# A minibinder for a cyclic nucleotide-binding domain-containing protein

Target sequence: MAVSSPDLKAFLLATPFFGGLSDASLDLLISMLGVREFERGAVIVAEGEAGRSMFVVHSGTLEVSERLESGGAIHMSSLQPGDFFGEMTLLEMQNRSATVIAETPALLYELTAQQLYAFYKADIRAYVIVMQNINRELCRRLRRADARIKMLEMREAGAR

Starting binder sequence: SESLKELLKKFVAVMEPQAKRMGKSKNAKEIKKVVKKVKEALENGELKEAKKIIDKFLKKLFQ

This is the structural model for those sequences.
């Protein structure tokens, strides 16, 4: 089923990245989005490469993995519809920290660094909201990772 | 509606956690310098200067 403009706005406003934007600011940001489609198994971003885009998942499931010093790769997380990634490359001026692969056919929205600057220039209030959304989501991700580490440590202590 | 001063203060509040996450890298030092300059301009009531500093930083960041 094709997503109409009202359906798209409702979807985006329910996601961490776009939450709290006014209708006008959302229309502006939507006008900038690129649409990218990926087949199952496609590499969307590769660890270590330079990247000047971030992405929001509309549909499909993605796998995030990192290379081990010993060789091979380890699964770090999965990305679902509504999730965003790649923002740290733009905001912290670093290369891709992980590889992201489509586990299913996927449709993503893309925002380039150039588009983010244009958005800031056009609507600084909305830009601040987006940055607050990113910070909030990163804090949530960190708290979840800390909780998982605590659970793993408790299992190790109990297994003795 | 928010004043420009309040909005620029929120911008600084967004940038500070970002700089902390980056540790002591060269990039983190640059962001911390920007935050300090913007805060000083805001304390002095120099809103146009504060916005100019932010504009210049983001233009470089997103080039």

Nothing here comes from an experiment: all structures and effects on binding are computed predictions.

## The end of helix 3 and the target's Glu92–Met93 patch

The first mutant changes binder Lys59 to Glu and Phe62 to Leu, both in helix 3, and is predicted to bind far worse than the starting design, our baseline. Glu59 still rests against the target's Tyr117, but Leu62 misses target Leu91 and Tyr127, which the phenyl ring reaches. Binder Arg21 also loses its salt bridge to target Glu92. An underfilled hydrophobic pocket is plausible, although the two replacements cannot be judged separately.

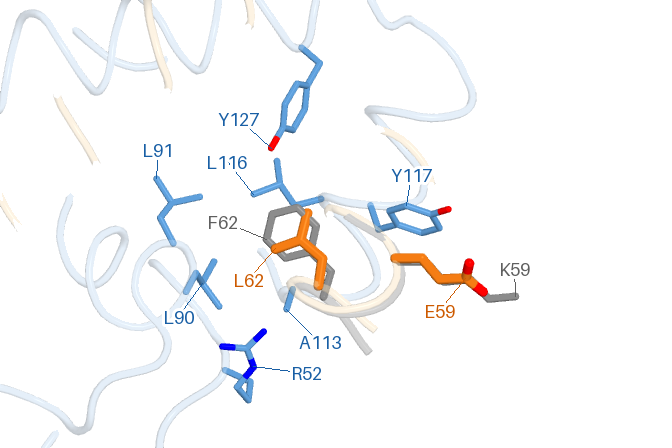
Phe62 to Leu and Lys59 to Glu, with old side chains in gray, new ones in orange and target residues, including Leu91, Tyr117 and Tyr127, in blue. Throughout, dashed lines are the polar contacts of just the one model drawn; a bond that most other predictions lack is treated as absent in the text.

Changing Asn27 to Val in binder helix 2 is expected to reduce affinity. Asn27 hydrogen-bonds to the backbone of target Glu92 and Met93. Valine touches both residues but has no polar group to offer, and binder Arg21 again loses its salt bridge. Its short side chain probably packs too little to compensate.

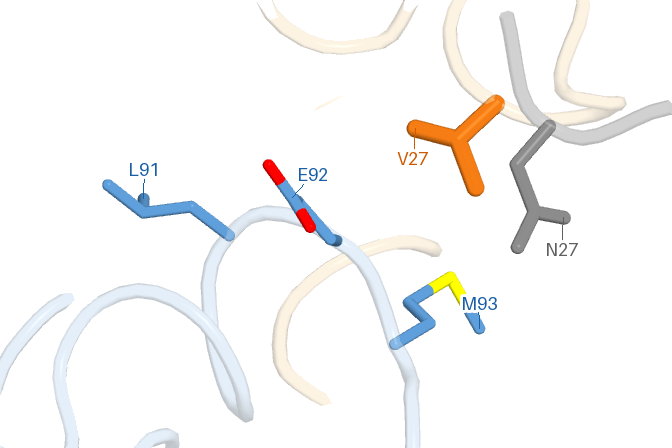
Asn27 to Val, beside target Leu91, Glu92 and Met93.

Met22 to Glu, in binder helix 1, is computed to be unfavorable. Methionine lies against target Glu92, whereas glutamate finds no lasting partner, perhaps because like charges repel. Binder Asn27 now leans on Glu92 but loses its hydrogen bonds to the target backbone.

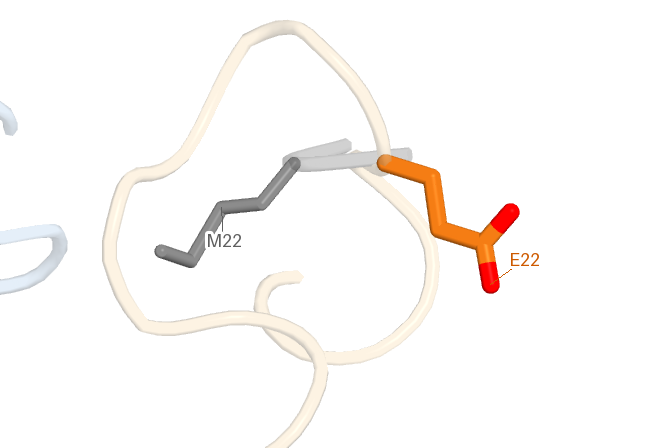
Met22 to Glu, with the old binder overlaid on the new pose and no target residue near enough to draw.

Pairing Asn27 to Tyr with Ile54 to Trp, in binder helices 2 and 3, leaves predicted affinity about the same. Tyr27 trades hydrogen bonds for packing against target Glu92 and Met93. Trp54 keeps the contact with target Tyr120 and extends to Ile124 and Val128, while binder Leu7 and Phe11 lose some of theirs. Gains and losses may cancel, and neither replacement is kept.

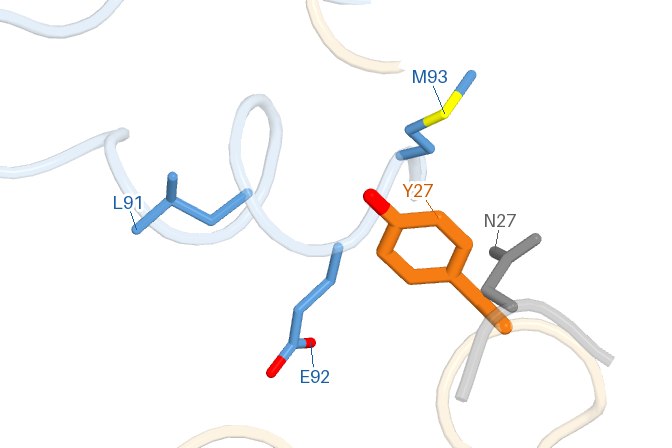
Asn27 to Tyr, near target Leu91, Glu92 and Met93.

With Ile31 to Tyr in helix 2, the mutant is a better predicted binder and becomes the baseline. Isoleucine sits against target Met93, whereas tyrosine only grazes target Leu91, so the contacts do not explain the gain.

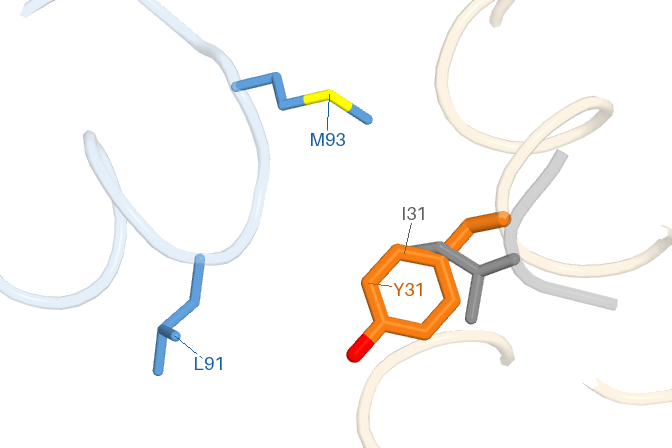
Ile31 to Tyr, with target Leu91 and Met93.

## The target's Tyr117–Val128 surface and the patch around Met93

Together, Met22 to Leu in binder helix 1 and Asp55 to Ala in helix 3 bring a large predicted loss. In the baseline, Met22 touches target Glu92, and Asp55 both lies against and hydrogen-bonds to target Tyr120. Alanine's side chain cannot form that bond, but the mutant cannot be placed reliably on the target, so its contacts are unknown.

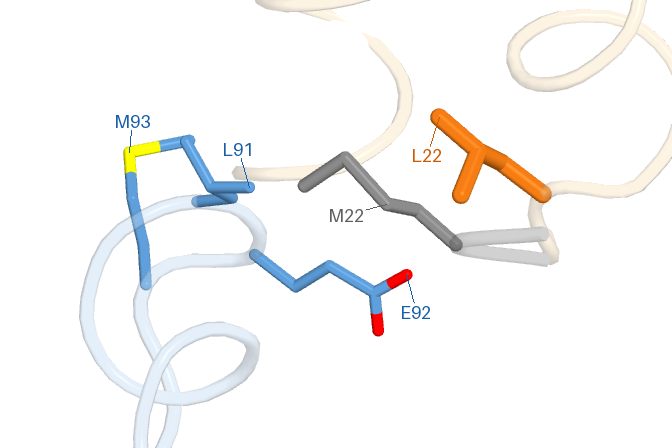
Met22 to Leu, with the mutant superimposed on the baseline pose beside target Leu91, Glu92 and Met93.

Leu7 to His in binder helix 1, combined with Tyr31 to Phe in helix 2, is expected to reduce affinity sharply. Leu7 covers target Ile124, Arg125 and Val128, but histidine retains only Arg125, whose salt bridge to binder Glu2 disappears. Phe31 makes no persistent contact. A polar ring may suit this largely hydrophobic patch poorly, though removing the tyrosine hydroxyl could also matter.

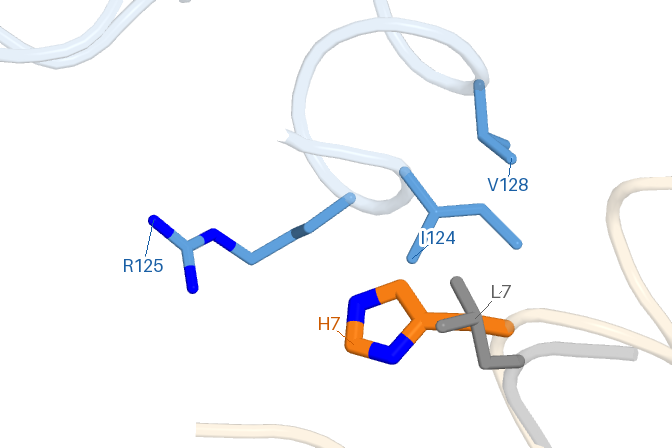
Leu7 to His, facing target Ile124, Arg125 and Val128.

Changing binder Asn27 to Trp is computed to be roughly neutral and is not retained. The hydrogen bond to the backbone of target Met93 goes, while the indole spreads across Glu92 and Met93, and binder Lys10 gains contact with target Val128. A large ring can apparently offset lost hydrogen bonding where valine cannot.

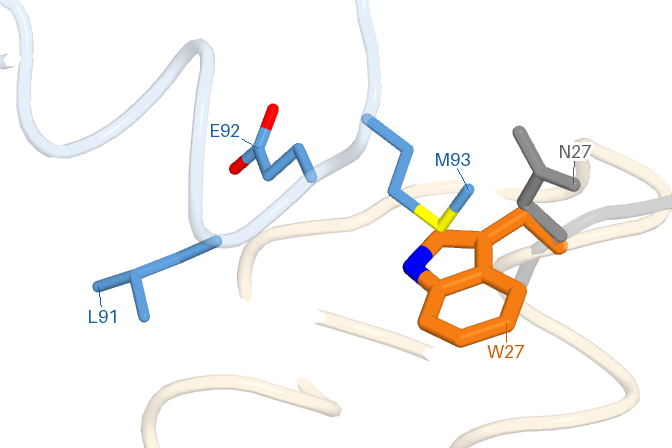
Asn27 to Trp, alongside target Leu91, Glu92 and Met93.

Asp55 to Met, alone in helix 3, makes a much poorer predicted binder. No dependable bound arrangement emerges for it. Both mutants lacking Asp55 behave this way, suggesting that the carboxylate's hydrogen bond to target Tyr120 helps position the binder.

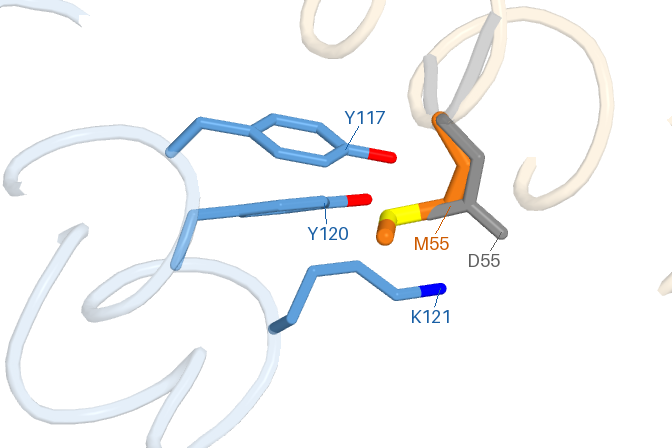
Asp55 to Met, with the mutant overlaid on the baseline pose near target Tyr117, Tyr120 and Lys121.

The binder replacement Phe62 to Met is computed to be strongly unfavorable. Methionine still meets target Ala113, Leu116, Tyr117 and Tyr127, giving up only Leu91. That small difference hardly explains the size of the effect; a flat, rigid ring probably fills this pocket better than a flexible chain.

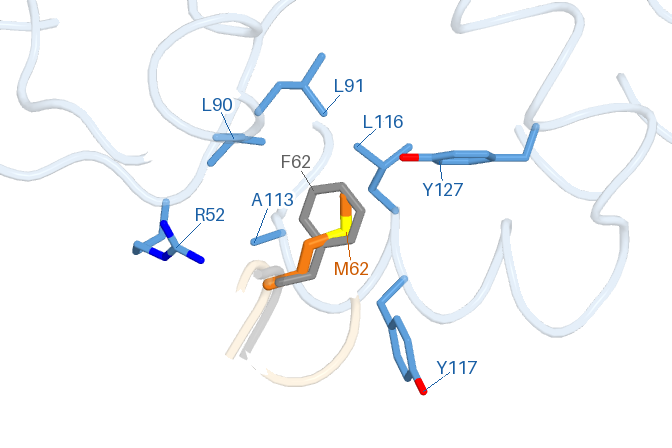
Phe62 to Met, among target residues including Leu91, Ala113, Leu116, Tyr117 and Tyr127.

## The target's Asn135 helix and the surface around Leu91

A mutant carrying Val14 to Ala and Arg21 to Ile, both in binder helix 1, is predicted to bind better and becomes the baseline. Ala14 stays against target Met131, leaves Gln132 and hydrogen-bonds through its backbone to Asn135. Ile21 exchanges arginine's hydrogen bond to Asn135 for hydrophobic contact with target Leu138 and Leu142. Binder Pro17 and Gln18 now engage Asn135 too, and binder Phe11 reaches Met131, although binder Phe62 loses target Leu91. The helix may seat more closely, but neither replacement can be credited alone.

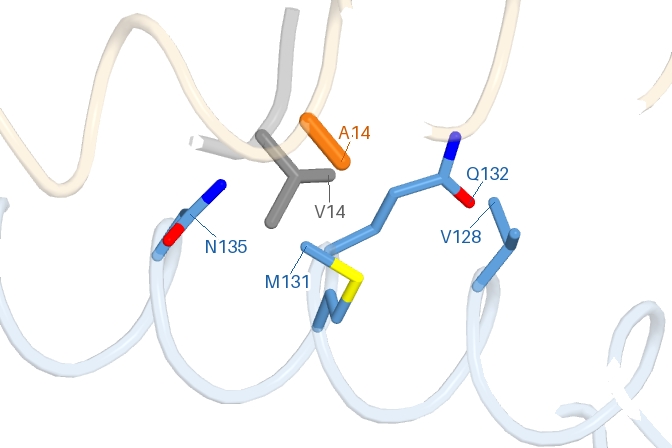
Val14 to Ala, with target Val128, Met131, Gln132 and Asn135.

Leu61 to Ile in binder helix 3 makes little difference to predicted binding, so leucine stays. Both isomers contact target Leu91 and Met93, and both hydrogen-bond to target Arg52 through the backbone, which needs no particular side chain.

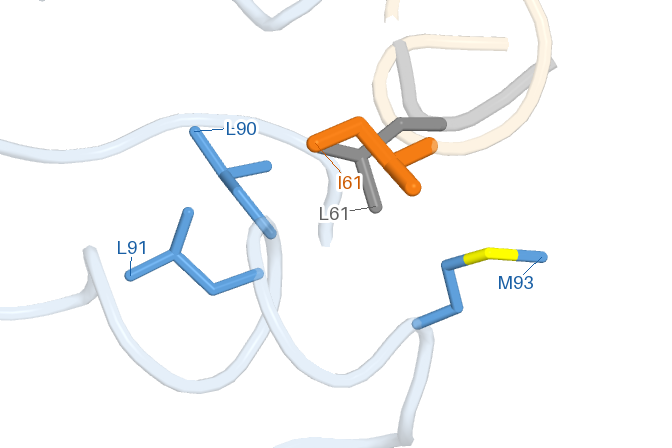
Leu61 to Ile, next to target Leu90, Leu91 and Met93.

Asn27 to Gln in binder helix 2 is expected to enhance affinity, and it joins the baseline. Asn27 at this stage hydrogen-bonds to the backbone of target Leu91 and touches Glu92. Glutamine does both and adds target Met93, while binder Leu7 regains target Val128. The extra methylene seems to provide packing without sacrificing the amide.

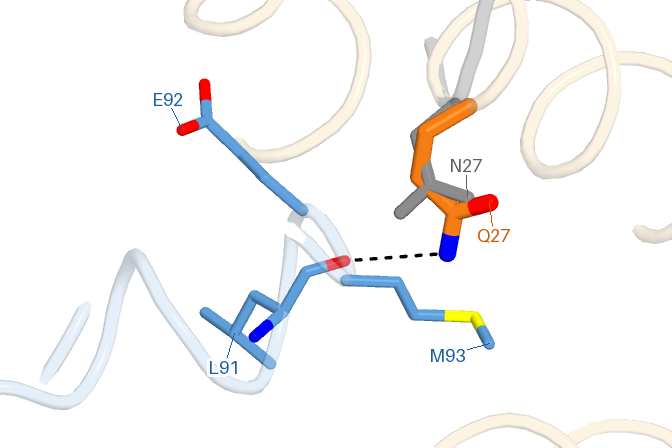
Asn27 to Gln, beside target Leu91, Glu92 and Met93.

## The contact faces of helices 1 and 3

Combining Leu7 to Arg with Gln18 to Asp in binder helix 1 gives a large predicted loss. The baseline has Leu7 against target Ile124, Arg125 and Val128, and Gln18 hydrogen-bonded to target Asn135. The mutant's placement is too uncertain to assign contacts. Arginine may be repelled by Arg125, or aspartate may be too short to reach Asn135.

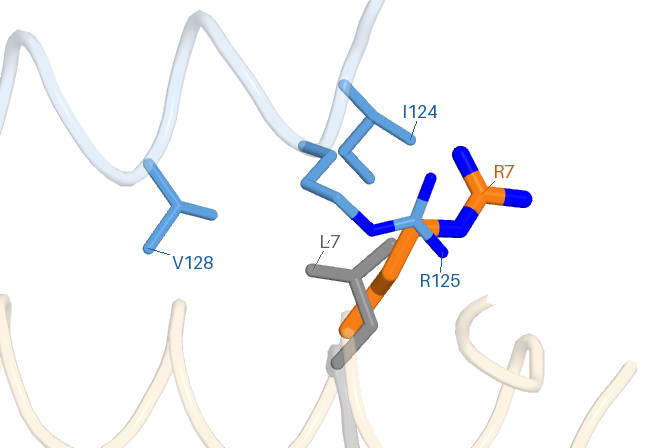
Leu7 to Arg, with the mutant superimposed on the baseline pose by target Ile124, Arg125 and Val128.

With Lys59 to Arg and Phe62 to Trp in helix 3, the binder is predicted to bind far worse. Arg59 preserves contact with target Tyr117. Trp62 adds target Leu90 and Leu91, and hydrogen-bonds to Tyr127 instead of packing against it. Elsewhere, binder Leu7 loses target Val128, binder Tyr31 its hydrogen bond to the Leu91 backbone, and binder Asp55 its salt bridge to target Lys121. The bulkier ring may shift the binder, though an effect of Arg59 cannot be excluded.

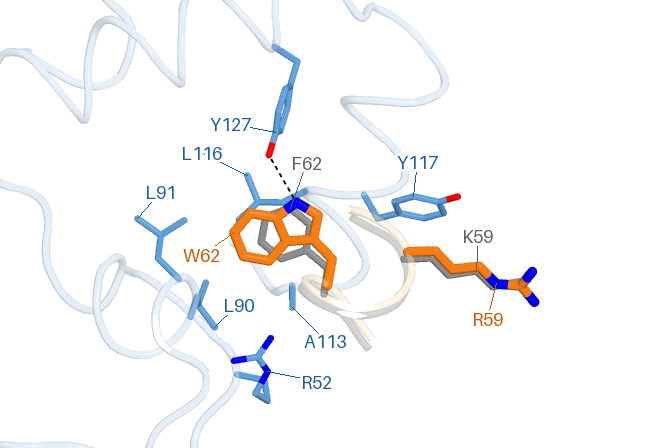
Phe62 to Trp and Lys59 to Arg, with target residues including Leu90, Leu91, Tyr117 and Tyr127.

Met15 to Leu in binder helix 1, with Lys60 to Gly in helix 3, is expected to leave affinity essentially unchanged, and neither is adopted. Leu15 settles against target Met131, which methionine only brushes, while position 60 remains at the fringe of target Met93. Any benefit may be offset as binder Pro17 leaves target Asn135 and binder Gln27 loses its hydrogen bond to target Leu91.

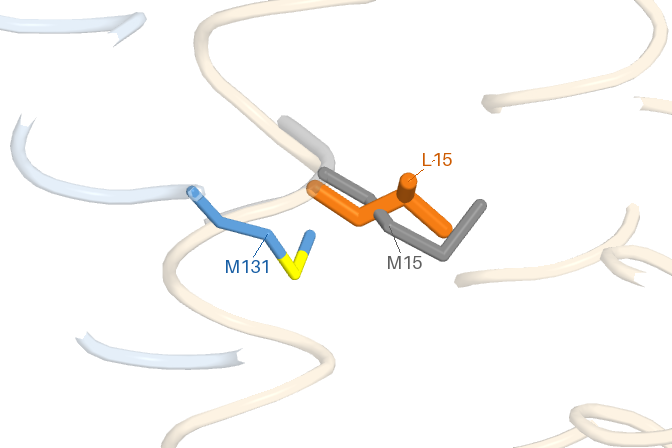
Met15 to Leu, beside target Met131.

## The whole interface

The best design carries Val14 to Ala, Arg21 to Ile, Asn27 to Gln and Ile31 to Tyr. It is predicted to bind far better than the start, with a confidently modelled interface.

Its sequence: SESLKELLKKFVAAMEPQAKIMGKSKQAKEYKKVVKKVKEALENGELKEAKKIIDKFLKKLFQ

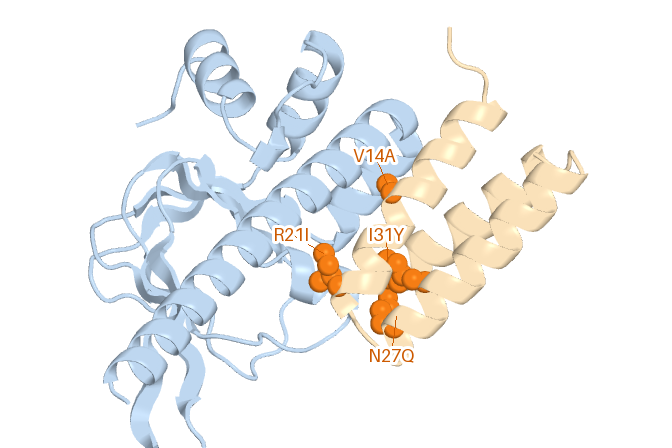
The final complex, with the target pale blue, the binder pale orange and side chains that differ from the start as orange spheres.

On binder helix 1, the predictions favor hydrophobic Leu7 and Phe11 against the target surface from Tyr120 to Met131. They also favor small Ala14 paired with nonpolar Ile21, which meets target Leu138, while the amide of binder Gln18 bonds to target Asn135. On helix 2, they prefer Gln27 and Tyr31, long side chains whose polar tips reach the backbone of target Leu91. On helix 3, they favor acidic Asp55 beside target Tyr120 and Lys121, and the phenyl ring of Phe62 in the target pocket lined by Ala113, Leu116, Tyr117 and Tyr127. Binder Ile54 and Leu58 add hydrophobic packing, and position 61 accepts leucine or isoleucine.

Within the binder, the predictions argue against Glu at 22, Val at 27, and Met at 55 or 62. Polar or charged residues at 7, Ala at 55, and Leu or Trp at 62 also look unfavorable, although that evidence comes only from paired replacements.